A binder for this site on a bacterial DUF5683 domain-containing protein faces a mixed chemical problem: a largely helical surface of aromatic and aliphatic side chains, with basic residues at one edge. It has to cover the greasy part while leaving the charged groups a partner or access to water.

Target sequence: MKNPGTAAVLSFLIPGLGQIYNGKFLRGLFWLIVTPGFWVGTGGLLGWVCHIVSAYTAHRWASENRS

Starting design, an 83-residue minibinder: GPREFAEELRIELKAAAADKPEDIREDADETIEDALLLAEISEEIIEEIAEIFPNESFISSLRDNVKYHLSFAVKTIIHPIQN

Computed backbone of the complex, before any changes:
């Protein structure tokens, strides 16, 4: 019942939520912790990377594990 | 490089998850793959920035911050696994 589009949107808005939606708690925690660090630590230059990559990986996992 | 850095994180996370159920271990493996991908993409972007703005101190600071926050996130999720 996992929708890849839903996973992607959730992780794009808040990196990690798509992974939690997919049932992957450790992956979700990783993104939730690393994303604020990238925003603060790189002055915003790499913060956007976390949103895009998290959405991509959540979408890919959900696509490969549809049920 | 990014591979050696990621390898250190992989060793630590896999050790923390070693005596956990298989679904936790799979989640940990997938987390490391996420960290590796983020590190590789970040390095590519940093290299592009270095071509436009070749300031060694600034570029080194970007790399150090990426490494620091990746390590922090991985080590922080290790703590809940062990408890």
């Amino acid at each position: 019942m996992k929708n890849p589009g839903t996973a992607a949107v959730l992780s794009f808005l808040i990196p990690g939520l798509g992974q939690i939606y997919n049932g992957k708690f450790l992956r979700g925690l990783f993104w939730l912790i690393v994303t604020p660090g990238f925003w603060v630590g790189t002055g915003g230059l790499l913060g956007w990377v976390c949103h895009i990559v998290s959405a991509y990986t959540a979408h890919r996992w959900a696509s490969e594990n549809r049920s | 490089g990014p591979r050696e850095f990621a390898e250190e994180l992989r060793i630590e996370l896999k050790a923390a998850a070693a005596d956990k159920p298989e679904d936790i271990r799979e989640d940990a493996d997938e987390t490391i793959e996420d960290a590796l991908l983020l590190a590789e993409i970040s390095e590519e972007i940093i290299e592009e920035i270095a071509e436009i703005f070749p300031n060694e101190s600034f570029i080194s600071s970007l790399r150090d911050n990426v490494k620091y926050h990746l390590s922090f996130a991985v080590k922080t999720i290790i703590h809940p696994i062990q408890n």

Structures and outcomes alike come from computer prediction, not from laboratory measurement. Each trial edits the template, meaning the best binder so far, and is compared with it.

## Trial 1: position 27

Glutamate in place of Asp27 leaves predicted affinity about the same, and the template stays. From the binder's second helix, either acid rests against target Lys24 and Leu26 and hydrogen bonds to the backbone of target Phe25, Leu26 and Arg27. Binder Thr31 loses its hydrogen bond to the target's Arg27 backbone, at no evident net cost.

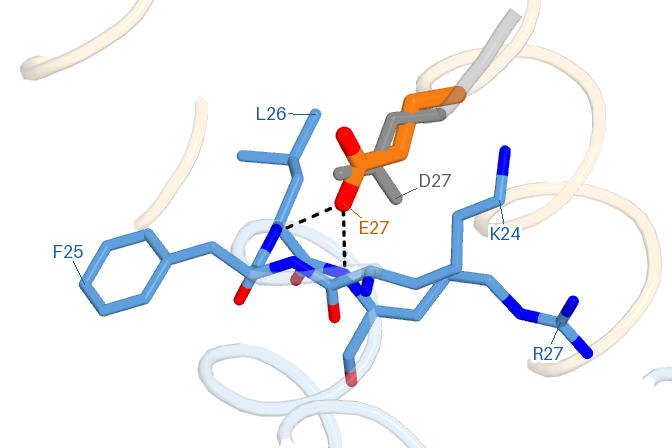
Glutamate (orange) in place of Asp27 (gray), with target Lys24, Phe25, Leu26 and Arg27 in blue. These views use one predicted model apiece and draw its polar contacts as dashes; some don't hold up in repeat predictions, and the text doesn't count them.

## Trial 2: positions 27 and 53

With glutamate in place of Asp27 and asparagine in place of Phe53, the prediction is essentially level, so neither is kept. Glutamate behaves as before and also touches target Phe25. Binder position 53 lies in a loop, where neither side chain has a lasting target contact.

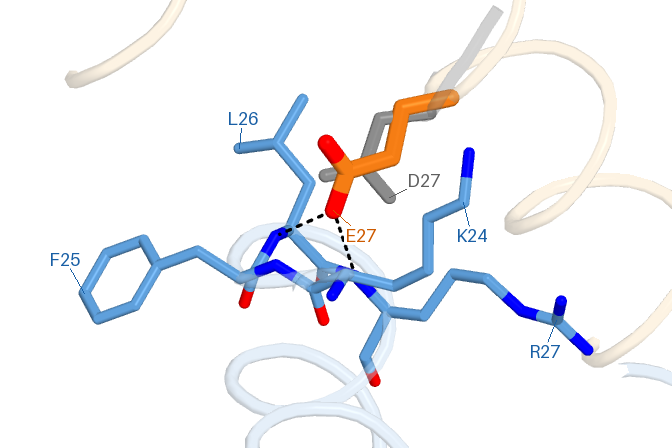
Glutamate in place of Asp27, beside target Lys24 through Arg27.

## Trial 3: position 13

Isoleucine in place of Leu13 makes no appreciable difference to predicted binding and is not adopted. The edit exchanges hydrophobic isomers in the binder's first helix, and neither engages the target.

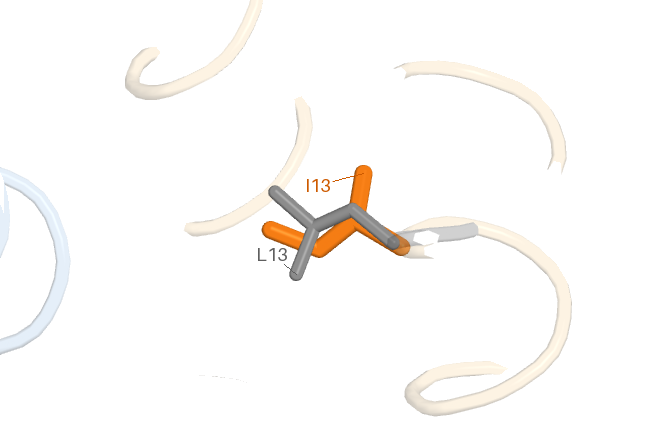
Isoleucine in place of Leu13, with no target residue near enough to draw.

## Trial 4: position 80

Alanine in place of Pro80 is predicted to improve binding and enters the template. Proline, late in the binder's third helix, has no steady target contact, whereas alanine grazes target Leu29. Binder Leu38 also gains contact with target Phe30. Since the direct contact is so light, the benefit may come from restoring the backbone NH that proline lacks, allowing a more regular helix.

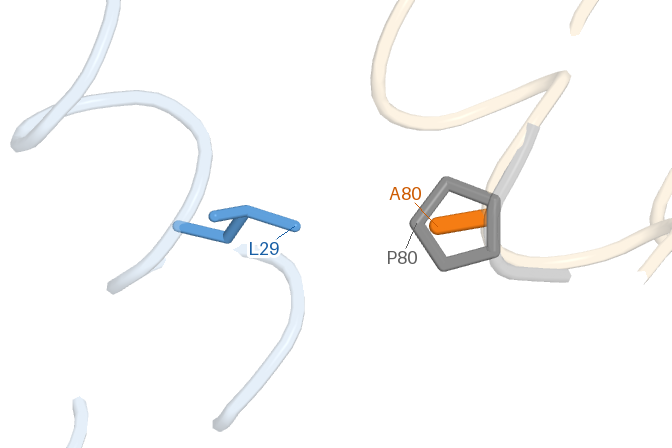
Alanine in place of Pro80, near target Leu29.

## Trial 5: positions 27, 75 and 80

Glutamate in place of Asp27, glycine in place of Lys75 and valine in place of Ala80 together come out behind in the prediction and are dropped. Glutamate keeps the backbone hydrogen bonds, valine only brushes target Leu26 and Leu29, and position 75 stays out of contact. Binder Thr31 loses both its hydrogen bond and its packing with target Arg27, and binder Val74 leaves target Phe30. Glycine may loosen the third helix, but this trial cannot apportion the loss.

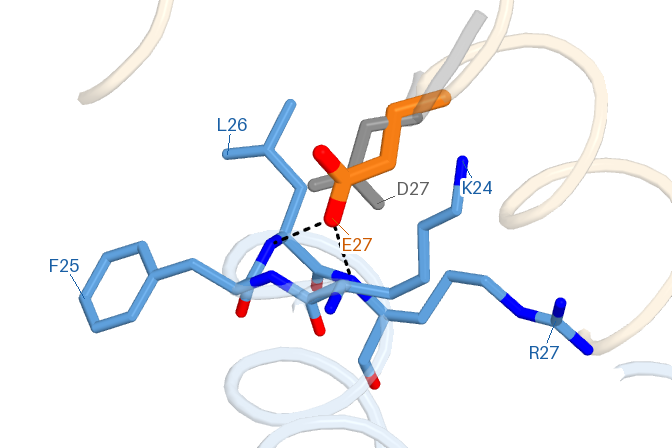
Glutamate in place of Asp27, with target Lys24, Phe25, Leu26 and Arg27.

## Trial 6: positions 42, 70 and 73

With glutamine in place of Ser42, histidine in place of Leu70 and lysine in place of Ala73, predicted affinity is far lower, and the template stands. Glutamine meets target Phe38 more fully than serine does. On the third helix, however, histidine trades target Phe30 and Phe38 for Val34. Lysine hydrogen bonds to the target's Ile33 backbone but gives up target Phe30 and Val34, and binder His69 loses its hydrogen bond to target Gly37. Placing polar groups on this hydrophobic patch is a plausible cause, though no edit is isolated.

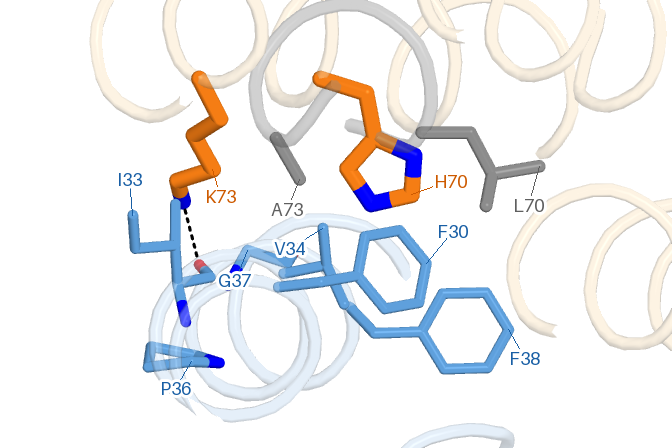
Lysine in place of Ala73 and histidine in place of Leu70, near target Phe30, Ile33, Val34 and Phe38.

## Trial 7: position 27

Glutamate in place of Asp27, now alone on the template carrying Ala80, is predicted to impair binding and is set aside. Its own contacts match those of aspartate. Binder Thr31, however, loses its hydrogen bond and packing with target Arg27, and binder Leu38 parts from target Phe30. The longer acid may disturb neighbouring contacts that the starting design lacks, which would explain why it is neutral there.

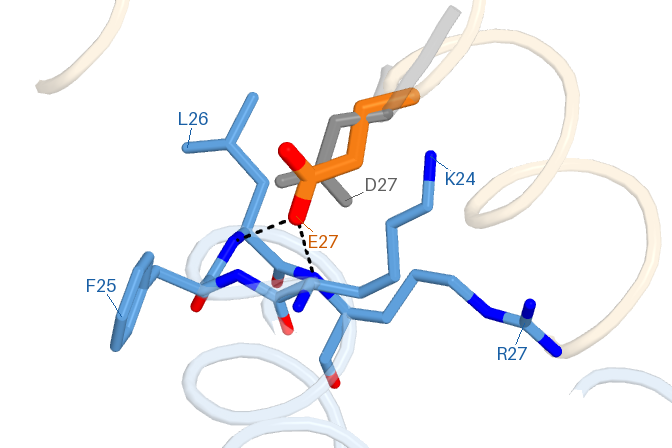
Glutamate in place of Asp27, alongside target Lys24 through Arg27.

## Trial 8: positions 23 and 35

Given glutamate in place of Asp23 and leucine in place of Ala35, the modelled interaction gets weaker, and neither is retained. Both lie on the second helix, where position 23 has no steady target contact. Leucine touches target Phe30 as alanine does, but binder Val74 loses that ring and binder Ile41 loses target Val53. Crowding is a possible reason, despite a new contact between binder Asp34 and target Thr57.

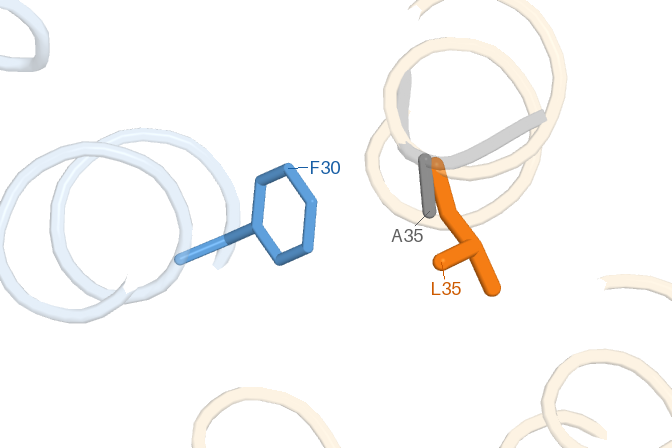
Leucine in place of Ala35, next to target Phe30.

## Trial 9: positions 27, 31 and 38

Phenylalanine in place of Asp27, valine in place of Thr31 and lysine in place of Leu38 make the design far less likely to bind, by the model, and are discarded. The variant cannot be placed reliably on the target, so its contacts are unknown. The edits remove side chains that hydrogen bond to the target backbone, and put a positive charge where leucine lies among target Phe30, Trp31, Val34, Phe38 and Cys50. Any of these could contribute.

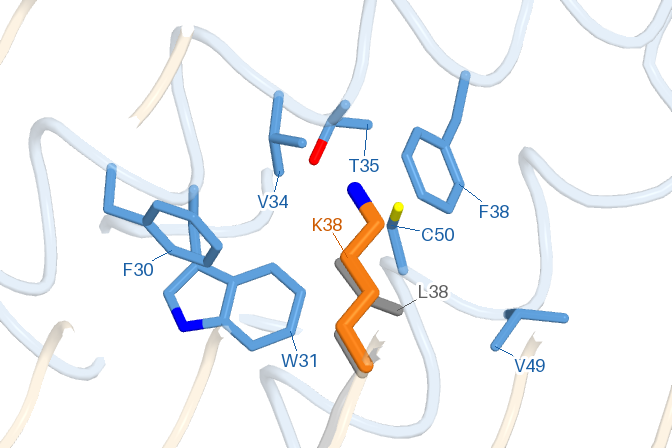
Lysine in place of Leu38, overlaid on the template's pose, with target residues including Phe30, Trp31, Val34, Phe38 and Cys50.

## Trial 10: position 35

Phenylalanine in place of Ala35 lowers predicted affinity, so alanine remains. The new ring contacts target Phe30, as the methyl group does, while binder Asp34 loses that residue and binder Ile41 loses target Val53. The added bulk seems to displace neighbours without finding another partner.

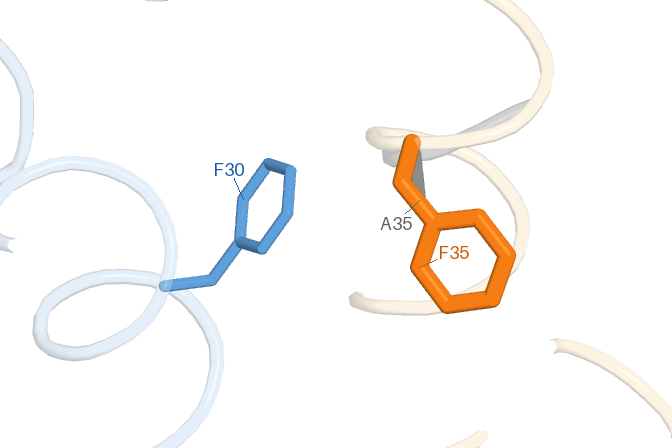
Phenylalanine in place of Ala35, beside target Phe30.

## Trial 11: positions 31 and 76

With isoleucine in place of Thr31 and alanine in place of Thr76, the design comes out ahead in the prediction and becomes the template. Isoleucine forgoes threonine's hydrogen bond, keeps its packing against target Arg27 and Phe30, and reaches target Leu26, as binder Ile24 now does too. Binder Asp27 gains a salt bridge to target Lys24 but loses backbone hydrogen bonds to target Phe25 and Arg27. Alanine only skims target Ile33, which threonine rests against. Better hydrophobic cover around target Leu26 may explain the gain, but neither edit is tested alone.

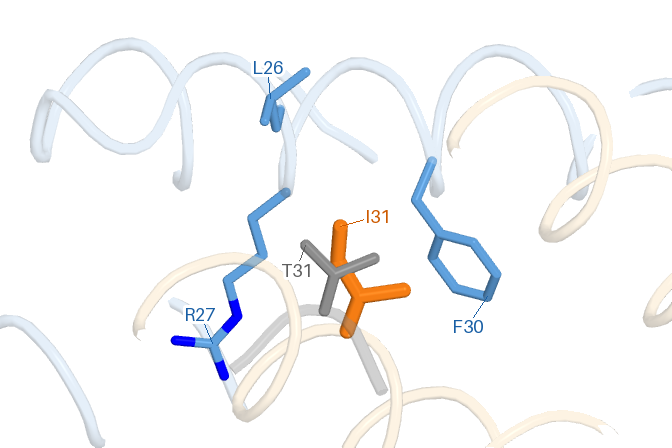
Isoleucine in place of Thr31, with target Leu26, Arg27 and Phe30.

## Trial 12: position 53

Asparagine in place of Phe53 leaves the modelled interaction much as it is and is not carried forward. As in trial 2, neither the aromatic nor the polar side chain engages the target from this loop.

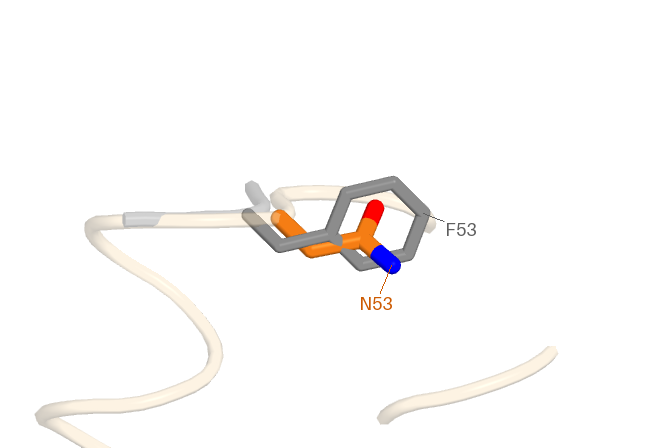
Asparagine in place of Phe53, with no target residue close enough to show.

## Trial 13: positions 62 and 66

Threonine in place of Leu62 and lysine in place of Val66 are predicted to impair binding severely, and the template is unchanged. The shorter threonine keeps target Thr42 but loses target Leu45. Lysine retains valine's contact with target Phe38 and extends to target Leu46, bringing a charge into nonpolar surroundings without a salt bridge. Lost packing and the cost of stripping water from that charge probably outweigh the contacts gained elsewhere.

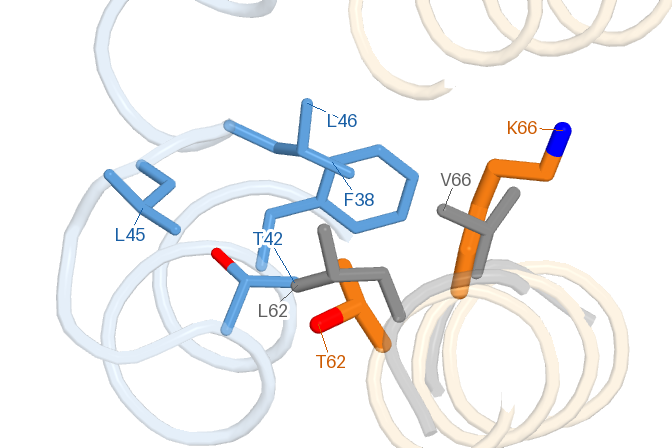
Threonine in place of Leu62 and lysine in place of Val66, with target Phe38, Thr42, Leu45 and Leu46.

## Trial 14: position 35

Leucine in place of Ala35, this time by itself, comes out behind in the prediction and is left out. Despite its size, it makes only glancing contact with target Phe30. Binder Val74 loses that ring and binder Ile24 loses target Leu26, although binder Glu33 gains a salt bridge to target Arg60. Every enlargement tried here suggests a space best suited to a small residue.

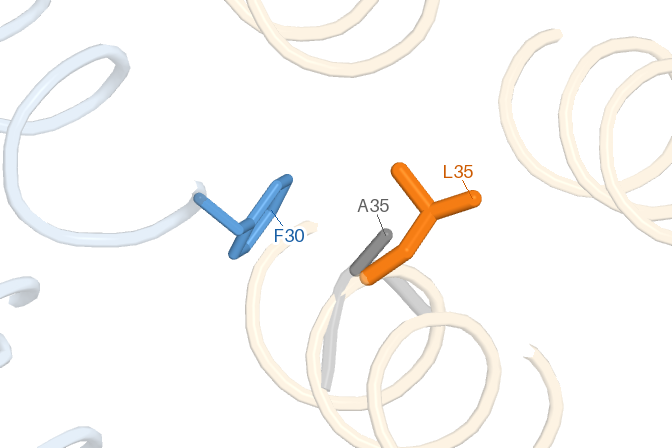
Leucine in place of Ala35, near target Phe30.

## Trial 15: positions 5, 27 and 38

With proline in place of Phe5, glutamate in place of Asp27 and glutamate in place of Leu38, predicted affinity is higher, and all three join the template. Position 5 has no steady target contact either way. Binder Glu27 gives up the salt bridge to target Lys24 but restores the backbone hydrogen bonds across target Phe25 to Arg27, perhaps more useful now that there is no Thr31 to disturb. Binder Glu38 keeps target Trp31, Phe38 and Cys50 and exchanges target Val34 for Val49, while binder Leu70 picks up target Val34. The contacts do not explain why an acid is tolerated in so nonpolar a spot, and the credit belongs to the combination.

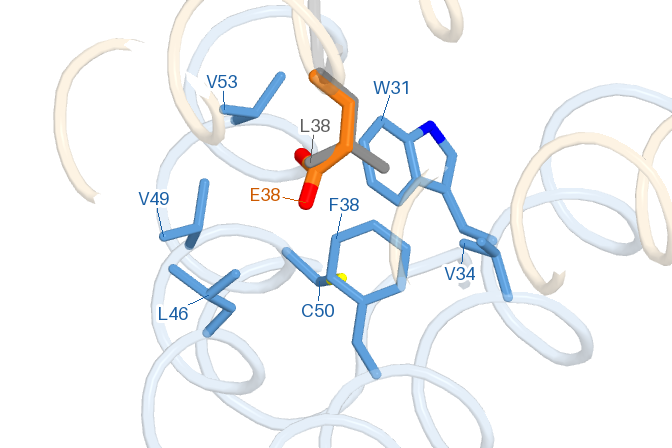
Glutamate in place of Leu38, among target residues including Trp31, Val34, Phe38, Val49 and Cys50.

## Trial 16: position 81

Leucine in place of Ile81 draws level in the prediction, so isoleucine stays. Both cover target Leu26 from the end of the third helix, apparently equally well. Binder Ile41 gains contact with target Val53 to no visible effect.

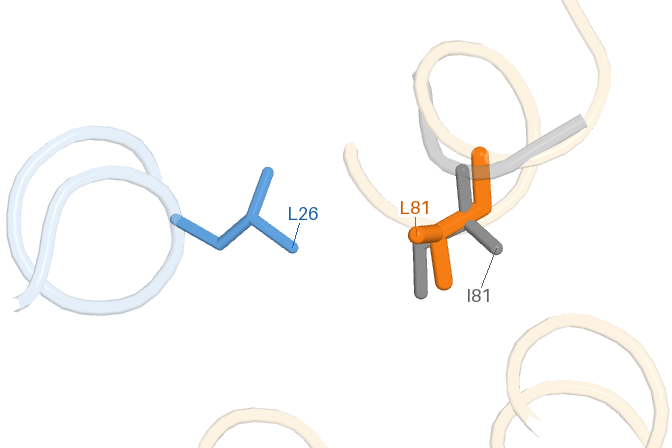
Leucine in place of Ile81, beside target Leu26.

## Trial 17: position 77

Tyrosine in place of Ile77 weakens the modelled interaction and is not kept. Isoleucine lies against target Leu29 and Phe30, whereas tyrosine turns to target Leu26 and Arg27. There it may crowd its neighbours: binder Ile24 loses target Leu26, and binder Glu27 loses its hydrogen bond to target Phe25, though it gains a salt bridge to target Lys24.

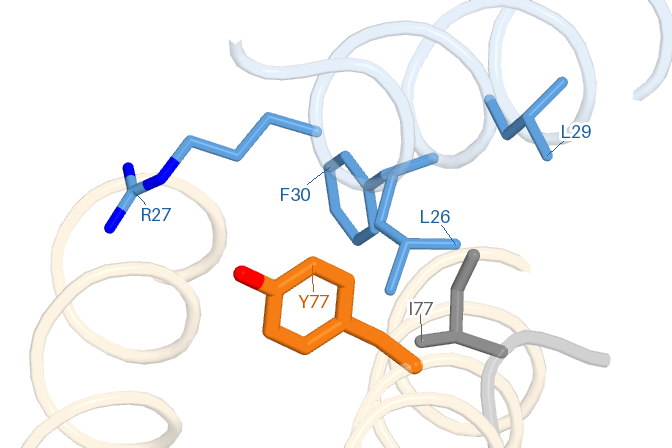
Tyrosine in place of Ile77, with target Leu26, Arg27, Leu29 and Phe30.

## The resulting design

The best design is the template from trial 15, which comes out far ahead of the start in the prediction and has a confidently modelled interface. Its new residues are Pro5, Glu27, Ile31, Glu38, Ala76 and Ala80.

Final sequence: GPREPAEELRIELKAAAADKPEDIREEADEIIEDALLEAEISEEIIEEIAEIFPNESFISSLRDNVKYHLSFAVKAIIHAIQN

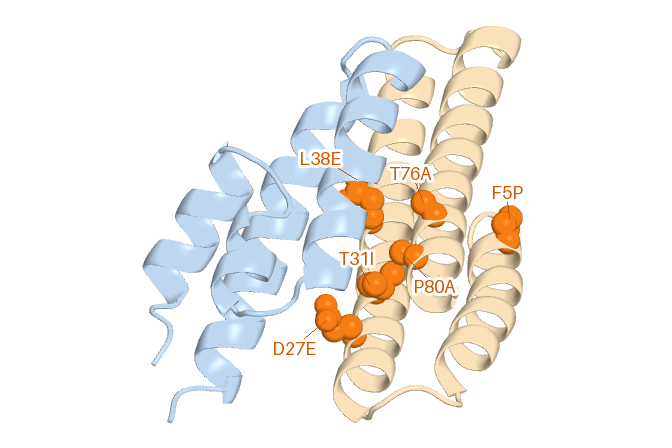
The final complex, with the target in pale blue, the binder in pale orange and side chains that differ from the start as orange spheres.

## What the target wants

The predictions favor an interface carried by the binder's second and third helices, with acids at the basic edge. Binder Glu26, Glu30 and Asp34 pair with target Lys24 or Arg27, and a carboxylate at binder position 27 meets the target backbone. The preferred length of that acid appears to depend on its surroundings.

Elsewhere they favor mostly nonpolar binder residues: Ile31, Ala35, Ala73, Val74 and Ile77 around target Phe30, Val66 and Leu70 on target Phe38, and Leu62 on target Leu45. In the binder, position 81 accepts isoleucine or leucine, and alanine is preferred to proline at 80. Binder Glu38 is an exception to the nonpolar pattern, supported only in combination.

The predictions argue against bulk at binder position 35 and tyrosine at 77. The largest predicted losses all come from combined edits that include a lysine on the binder's hydrophobic face, at 38, 66 or 73, so such combinations are best avoided.